An arginine juts from a helix of the target, an acylphosphatase from Alphaproteobacteria, and meets an aspartate and two aromatic rings of a nanobody. The structures here are modeled, so read every effect on binding as a prediction rather than a measurement.

Target sequence: MSETRRVFRITVRGRVQGVGFRAFVAREAGRLALAGWARNCDDGAVEIVAAGPQGALQALVEAARRGPPAGRVDDLRAEETNEAALVERRGDLEF

Starting nanobody: QWQLVESGGGLVQAGGSLRLSCTASGFTLSSYVLGWYRQTAGNEREWVAFIAIDGYTWYADSVKGRFTISRDNAKNTVYLQMNSLKPEDTAVYYCAASRKGSDDASWGQGTPVTVSS

In silico complex, binder last:
């Protein structure tokens, strides 16, 4: 039985823009063999859409909660979405 | 065609240790992210640990500091060293391999671990 590919949308708030957050996420996602993107939102959040096995997505959520050294995560929301979210890229850092 | 085969499970007392192995046949693990999952009766499988191609590791909070994942690419094998075992670690343990852009790797029958109090 193979694990079904899932897609998560993760929204992170706090001191998360201008601190290398998207690059950190891209590095962690690459190491987890996840595909997706991360972007800075106009409201100050970082939005991440990632696809892969559920276990790898859960590991990415835990990594994002820690964040890079220069950042501070005040809130993180993760929810499952679908393949359409992967193509919503606008000025994104792809991985 | 190609398989992952888990081994090393058994019955152990709380506080004890086990080392699980997972060997691939028919394909080479060196280009994959490798992981361990576990499943208890009536629940979905939960991830336990992953190890990247470059050796970086991730762990579920429930096992941090007690479990260590490692890989031996020459033996085409991934390991899970489980120390300080607790009754709540009782589960069937499965390994998995992942590459970017694909759902991966068939699951074997798993290797059962029972931790008695």
């Amino acid at each position: 039985m193979s694990e079904t590919r899932r897609v998560f949308r993760i929204t992170v708030r706090g001191r998360v823009q201008g601190v290398g957050f998207r690059a950190f996420v891209a590095r962690e996602a690459g190491r987890l063999a996840l595909a997706g993107w991360a972007r800075n939102c106009d409201d100050g959040a970082v939005e991440i859409v990632a696809a892969g096995p559920q276990g790898a997505l859960q590991a990415l959520v835990e990594a994002a909660r820690r964040g890079p050294p220069a950042g501070r995560v005040d809130d993180l929301r993760a929810e499952e979405t679908n393949e359409a979210a992967l193509v919503e890229r606008r000025g994104d850092l792809e991985f | 065609q190609w398989q992952l085969v888990e081994s090393g499970g058994g019955l152990v007392q709380a506080g004890g240790s086990l080392r699980l192995s997972c060997t691939a046949s028919g394909f080479t693990l060196s280009s994959y992210v490798l992981g361990w999952y576990r499943q208890t009766a009536g629940n979905e499988r939960e991830w336990v640990a992953f190890i990247a191609i470059d050796g970086y590791t991730w762990y579920a909070d429930s096992v941090k500091g007690r479990f260590t994942i490692s890989r031996d690419n020459a033996k085409n094998t991934v390991y899970l060293q489980m120390n300080s075992l607790k009754p709540e670690d009782t589960a069937v343990y499965y390994c998995a391999a992942s590459r970017k852009g694909s759902d991966d790797a068939s699951w074997g029958q798993g290797t059962p671990v029972t931790v008695s109090s």

Numbering runs sequentially along each chain and follows no antibody scheme. The arginine, target R31, forms a salt bridge with binder D54 and lies against Y56 and W58, all in CDR2. Binder Y37, W47 and F50 cover the helix around target G55, while CDR3 reaches target A33, A35 and the N-terminal segment. Each trial alters the working design, the best sequence so far.

Trial 1 combines Y56N in CDR2 with R99K in CDR3. Y56 rests on target R31, and R99 grazes target A33. Versus the working design, the variant is predicted to be the weaker binder. It has no reliable pose. Losing the ring against R31 may be responsible, but the two substitutions cannot be separated.

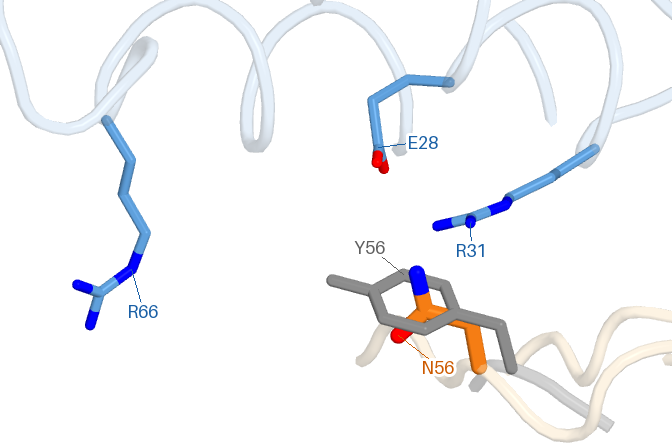
Y56N near target E28, R31 and R66, with the old side chain gray, the new one orange and target residues blue. Throughout, dashed lines are the polar contacts of just the one model drawn; only those that persist from model to model count as bonds in the text.

Trial 2 pairs Y59V in CDR2 with A105I in CDR3. Y59 only brushes target E62, and A105 has no lasting contact. The variant is expected to bind more strongly and becomes the working design. V59 stays marginal, while I105 reaches target E3 and P53. Binder Y56 gains a hydrogen bond to target E28, although V33, W58 and D103 lose some packing and K64 approaches the like-charged target R66. Isoleucine plausibly fills space that alanine cannot, but neither substitution is tested alone.

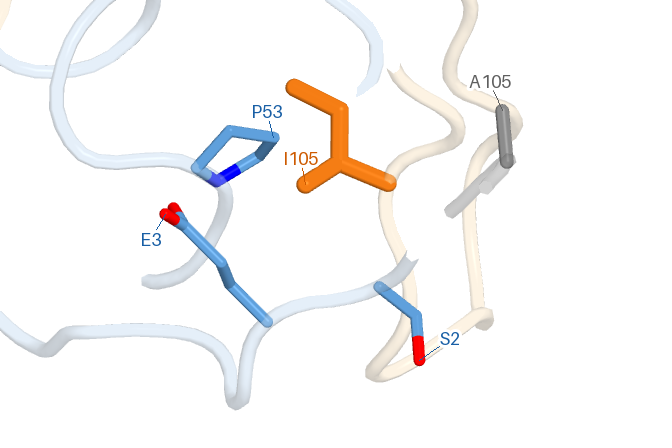
A105I beside target S2, E3 and P53.

Trial 3 makes A52E and Y56R in CDR2 and D104T in CDR3. A52 and Y56 both touch target R31, Y56 also bonds to E28, and D104 lies against target S2. In summary, the prediction is a large setback. No dependable pose emerges. Two long, charged side chains may crowd R31, and the new arginine could also repel it.

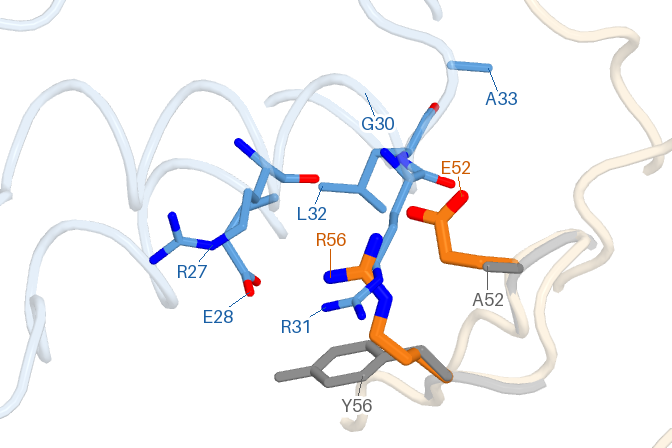
Y56R and A52E laid onto the earlier pose, near target E28, R31 and L32.

Trial 4 changes both CDR2 rings with Y56G and W58L. Each hydrogen-bonds to target E28 and contacts R31, and W58 also covers L32. These substitutions weaken predicted binding. G56 scarcely reaches R31, and L58 sits against target Q58, A59 and E62. Binder V33 gains contacts, W47 changes partners and Y37 leaves target G55, suggesting that the nanobody shifts without the rings to position it.

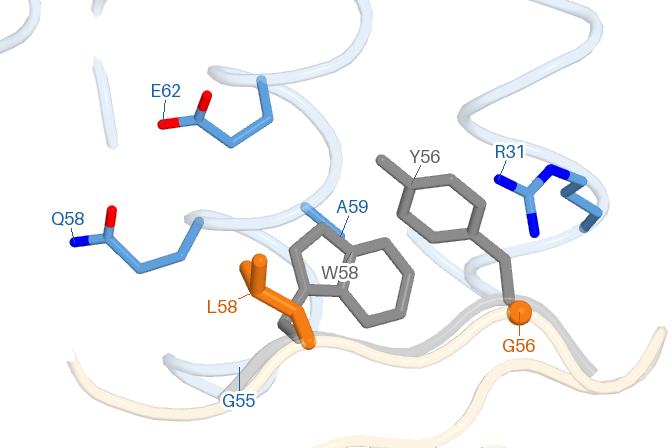
W58L and Y56G near target R31, Q58, A59 and E62, with the old binder laid onto the new pose.

Trial 5 joins Y56S to K100W. Y56 engages target E28 and R31, while K100, in CDR3, lies across target A33 and A35. Versus the working design, this is predicted to be a far weaker binder. It cannot be placed with confidence. Serine gives up the ring at R31, and tryptophan may fit poorly over the alanines, so either could contribute.

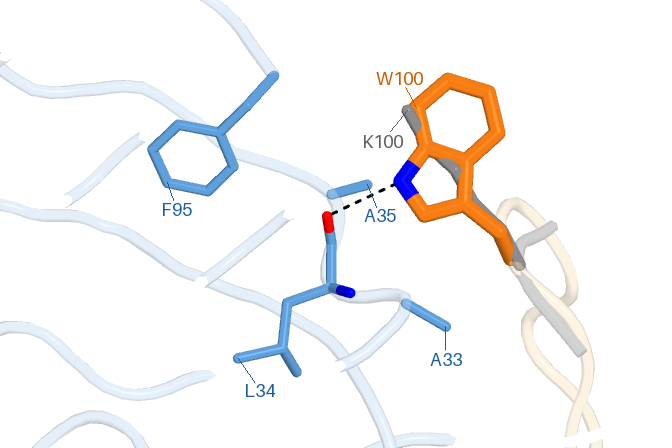
K100W beside target A33, L34, A35 and F95.

Trial 6 tests K100I alone, replacing the lysine that spans target A33 and A35. The variant is expected to bind much less strongly. There is no trustworthy pose to inspect, but hydrophobicity alone seems insufficient here. Isoleucine branches close to the backbone and may lack the necessary shape or reach.

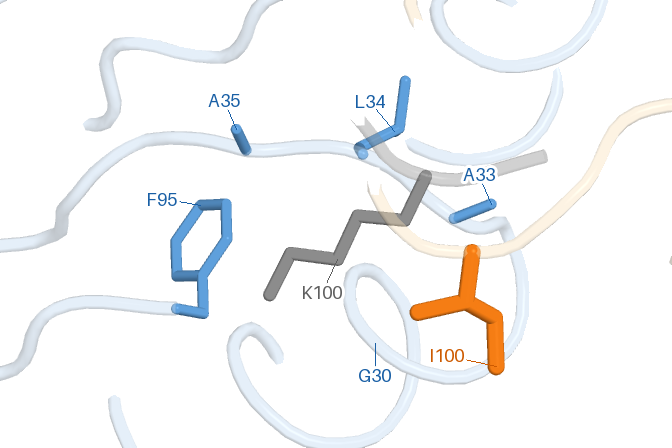
K100I with target A33, A35 and F95.

Trial 7 combines W58A and K100P. W58 bonds to target E28 and covers R31 and L32, while K100 contacts target A33 and A35. The computed result is a major setback. The model finds no settled arrangement. Alanine removes a broad contact surface and proline restricts the CDR3 backbone, and either might explain the loss.

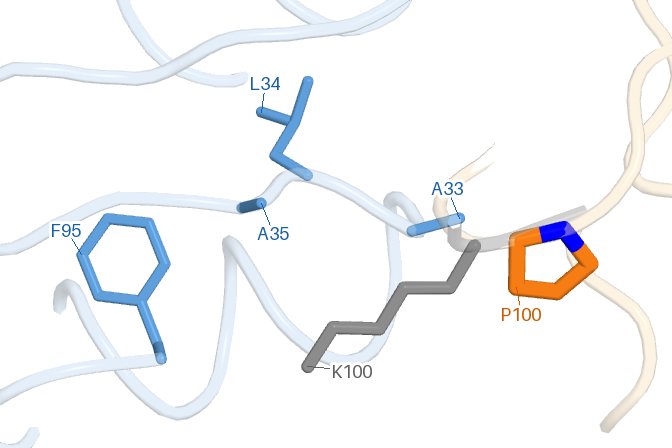
K100P near target A33, L34, A35 and F95.

Trial 8 pairs K100P with Y56I, changing the lysine on target A33 and A35 and the tyrosine on target E28 and R31. Together they sharply weaken modeled binding. The pose is uncertain even with W58 present. Isoleucine cannot supply tyrosine's hydrogen bond, though the proline could equally be at fault.

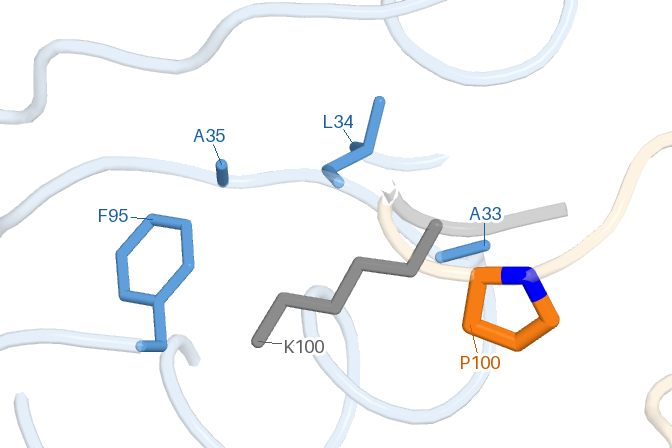
K100P laid onto the earlier pose, beside target A33, A35 and F95.

Trial 9 introduces V33F in CDR1, where valine lightly touches target R31, L32 and A33. Versus the working design, V33F is predicted to be much the weaker binder. No convincing complex forms. A light contact need not mean spare room, and the phenyl ring may be too large for this gap.

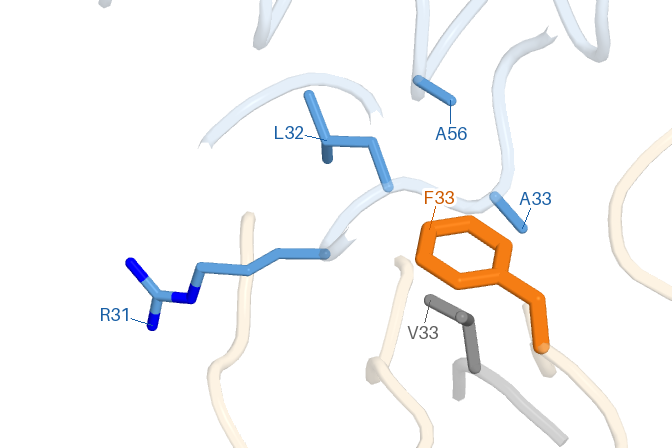
V33F among target R31, L32, A33 and A56.

Trial 10 makes R99N, at a CDR3 residue that only skims target A33. The variant is expected to bind far less strongly. It has no reliable pose, and the slight original contact does not explain so large an effect.

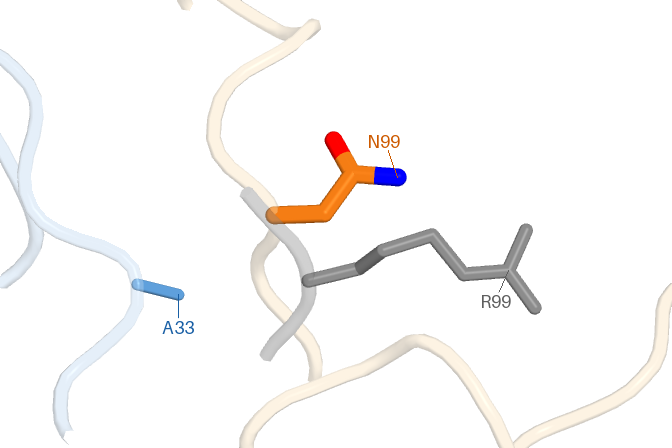
R99N next to target A33.

Trial 11 places K100M where lysine rests on target A33 and A35. In sum, it is a large predicted setback. The binder's placement is unresolved. Methionine is flexible and unbranched like lysine, so a similar outline is apparently not enough, and the lost polar tip may matter.

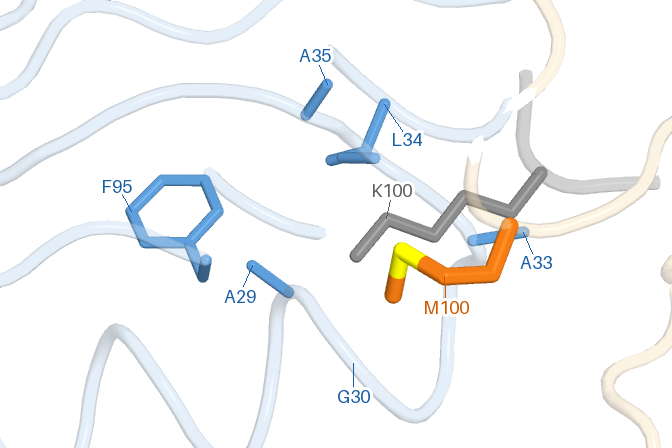
K100M near target A33, L34, A35 and F95.

Trial 12 brings together Y56A, K100A and D103N. Y56 meets target E28 and R31, K100 meets A33 and A35, and D103 in CDR3 brushes target E3, T4 and R5. The set greatly weakens predicted binding. No firm pose results. Trimming two contacting side chains to methyl groups is a likely cause, although D103N may contribute.

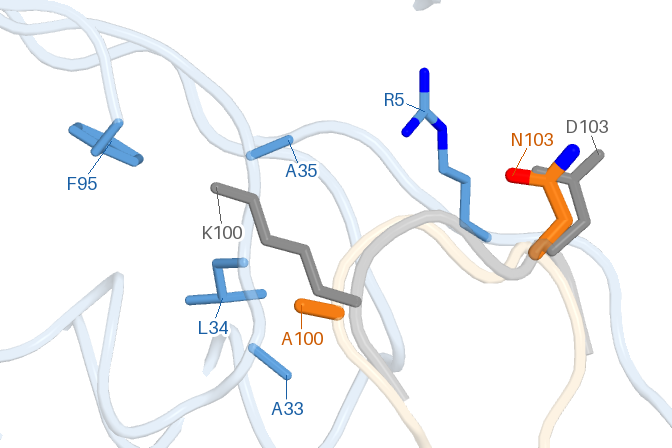
K100A and D103N with target R5, A33, A35 and F95.

Trial 13 combines L34M in CDR1 with S98T and K100Y in CDR3. Binder L34 has no steady contact, S98 grazes target P53, and K100 lies on target A33 and A35. Versus the working design, the variant is predicted to be the stronger binder, and all three substitutions carry forward.

M34 still makes no lasting contact, but T98 packs against P53. Y100 keeps both alanine contacts, reaches target F95 and hydrogen-bonds to its backbone. Binder G101 gains a backbone hydrogen bond with target A33, while Y56 loses its bond to E28 and I105 leaves E3. A flat ring with a polar tip may offer what the other replacements at position 100 lack, though the gain belongs to the set as a whole.

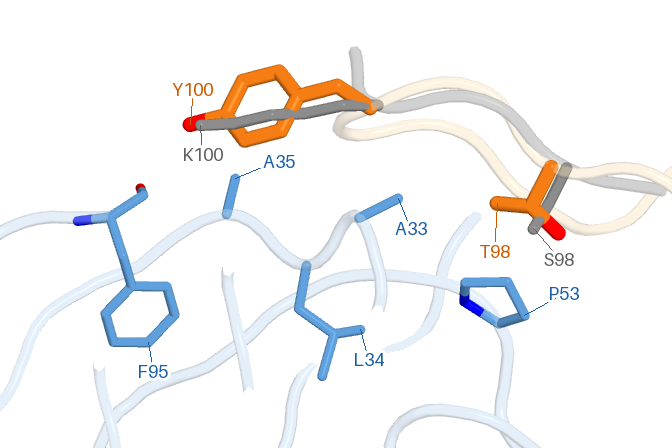
K100Y and S98T beside target A33, A35, P53 and F95.

Trial 14 tests W58Q alone, at the tryptophan that bonds to target E28 and covers R31 and L32. The variant is expected to bind much more weakly. It yields no dependable pose. Glutamine can also donate a hydrogen bond, which suggests that the indole's broad, rigid surface is what this site needs.

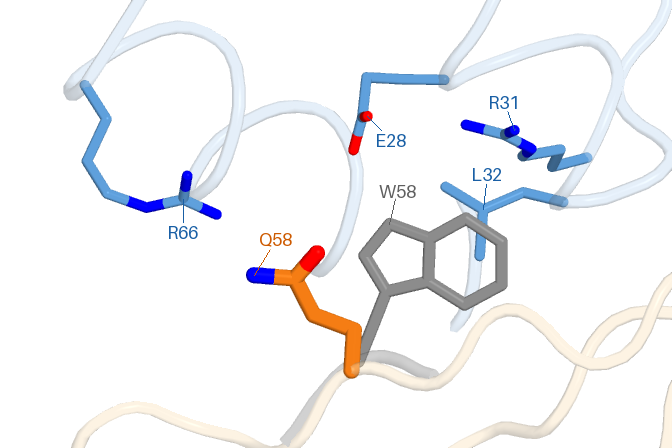
W58Q laid onto the earlier pose, near target E28, R31 and L32.

Trial 15 makes Y56G, W58K and D103T. Y56 touches target R31, and W58 engages E28, R31 and L32. D103 now hydrogen-bonds to target S2 and lies along E3, T4 and R5. The modeled outcome is a severe setback. The complex is poorly defined. Both rings leave R31, a positive charge arrives beside it and the S2 bond may be lost, so several causes are plausible.

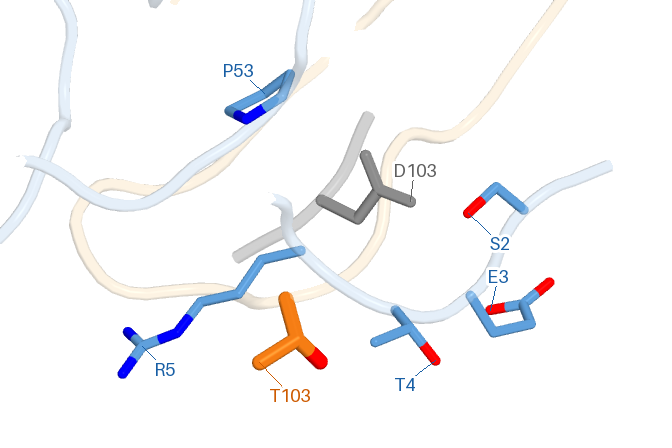
D103T laid onto the earlier pose, beside target S2, E3, T4 and R5.

Trial 16 combines Y56G, W58R and T98Y. Y56 and W58 rest on target R31, W58 also contacts E28 and L32, and T98 sits against target P53. These substitutions greatly weaken computed binding. No clear pose is found. The result resembles other losses of W58, and it says little about any one member of the set.

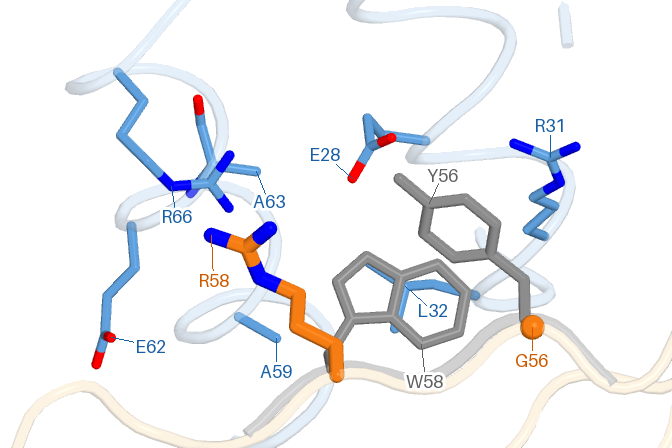
W58R and Y56G laid onto the earlier pose, near target E28, R31, L32 and E62.

Trial 17 takes T98Y alone, replacing the threonine against target P53. Versus the working design, T98Y is predicted to be a far stronger binder, and it is kept. Y98 retains P53, extends over target L32 and A33, and hydrogen-bonds to the L32 backbone. Binder Y56 regains its bond to target E28 and packs against it, while G101 loses its bond to A33. Tyrosine seems to bridge patches that serine and threonine are too short to join. In trial 16, the CDR2 substitutions probably masked this benefit.

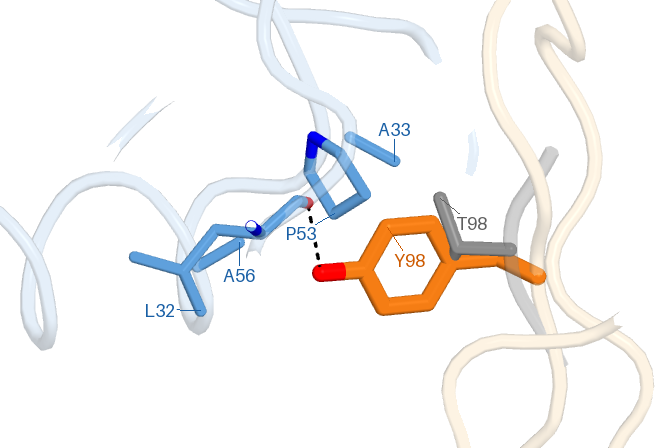
T98Y among target L32, A33, P53 and A56.

The best design overall carries L34M, Y59V, S98Y, K100Y and A105I relative to the start. It has a confidently modeled interface and is predicted to bind far more strongly than the starting nanobody.

Final sequence: QWQLVESGGGLVQAGGSLRLSCTASGFTLSSYVMGWYRQTAGNEREWVAFIAIDGYTWVADSVKGRFTISRDNAKNTVYLQMNSLKPEDTAVYYCAAYRYGSDDISWGQGTPVTVSS

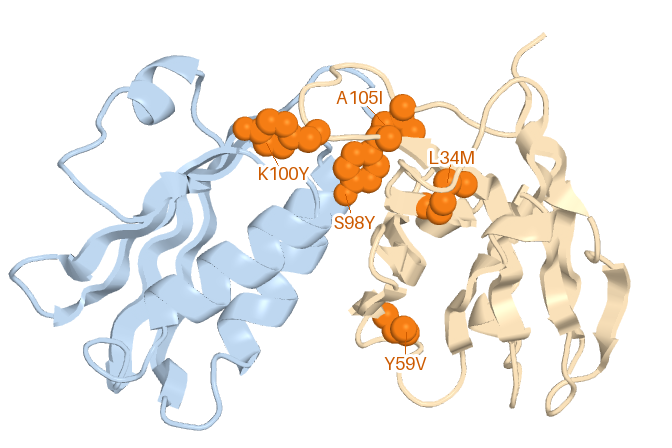
The final complex, with the target pale blue, the binder pale orange and side chains that differ from the start as orange spheres.

For this target, the predictions favor aromatic side chains that both pack and offer a hydrogen bond. The clearest cases are binder W58, against target E28, R31 and L32, and binder Y98, between target L32, A33 and P53. Tyrosine is also favored at 56, beside the salt bridge from D54 to target R31, and at 100, over target A33 to A35, although that evidence comes from combined substitutions. The same caution applies to isoleucine at 105, against target P53. Binder Y37, W47 and F50 cover the helix around target G55 in the final model, but no trial varies them.

The predictions disfavor removing the CDR2 rings, enlarging V33 to phenylalanine, and placing isoleucine or methionine at 100. New charges beside target R31 appear only in losing combinations. R99 is also best retained, because even a residue that hardly meets the target can matter to predicted binding.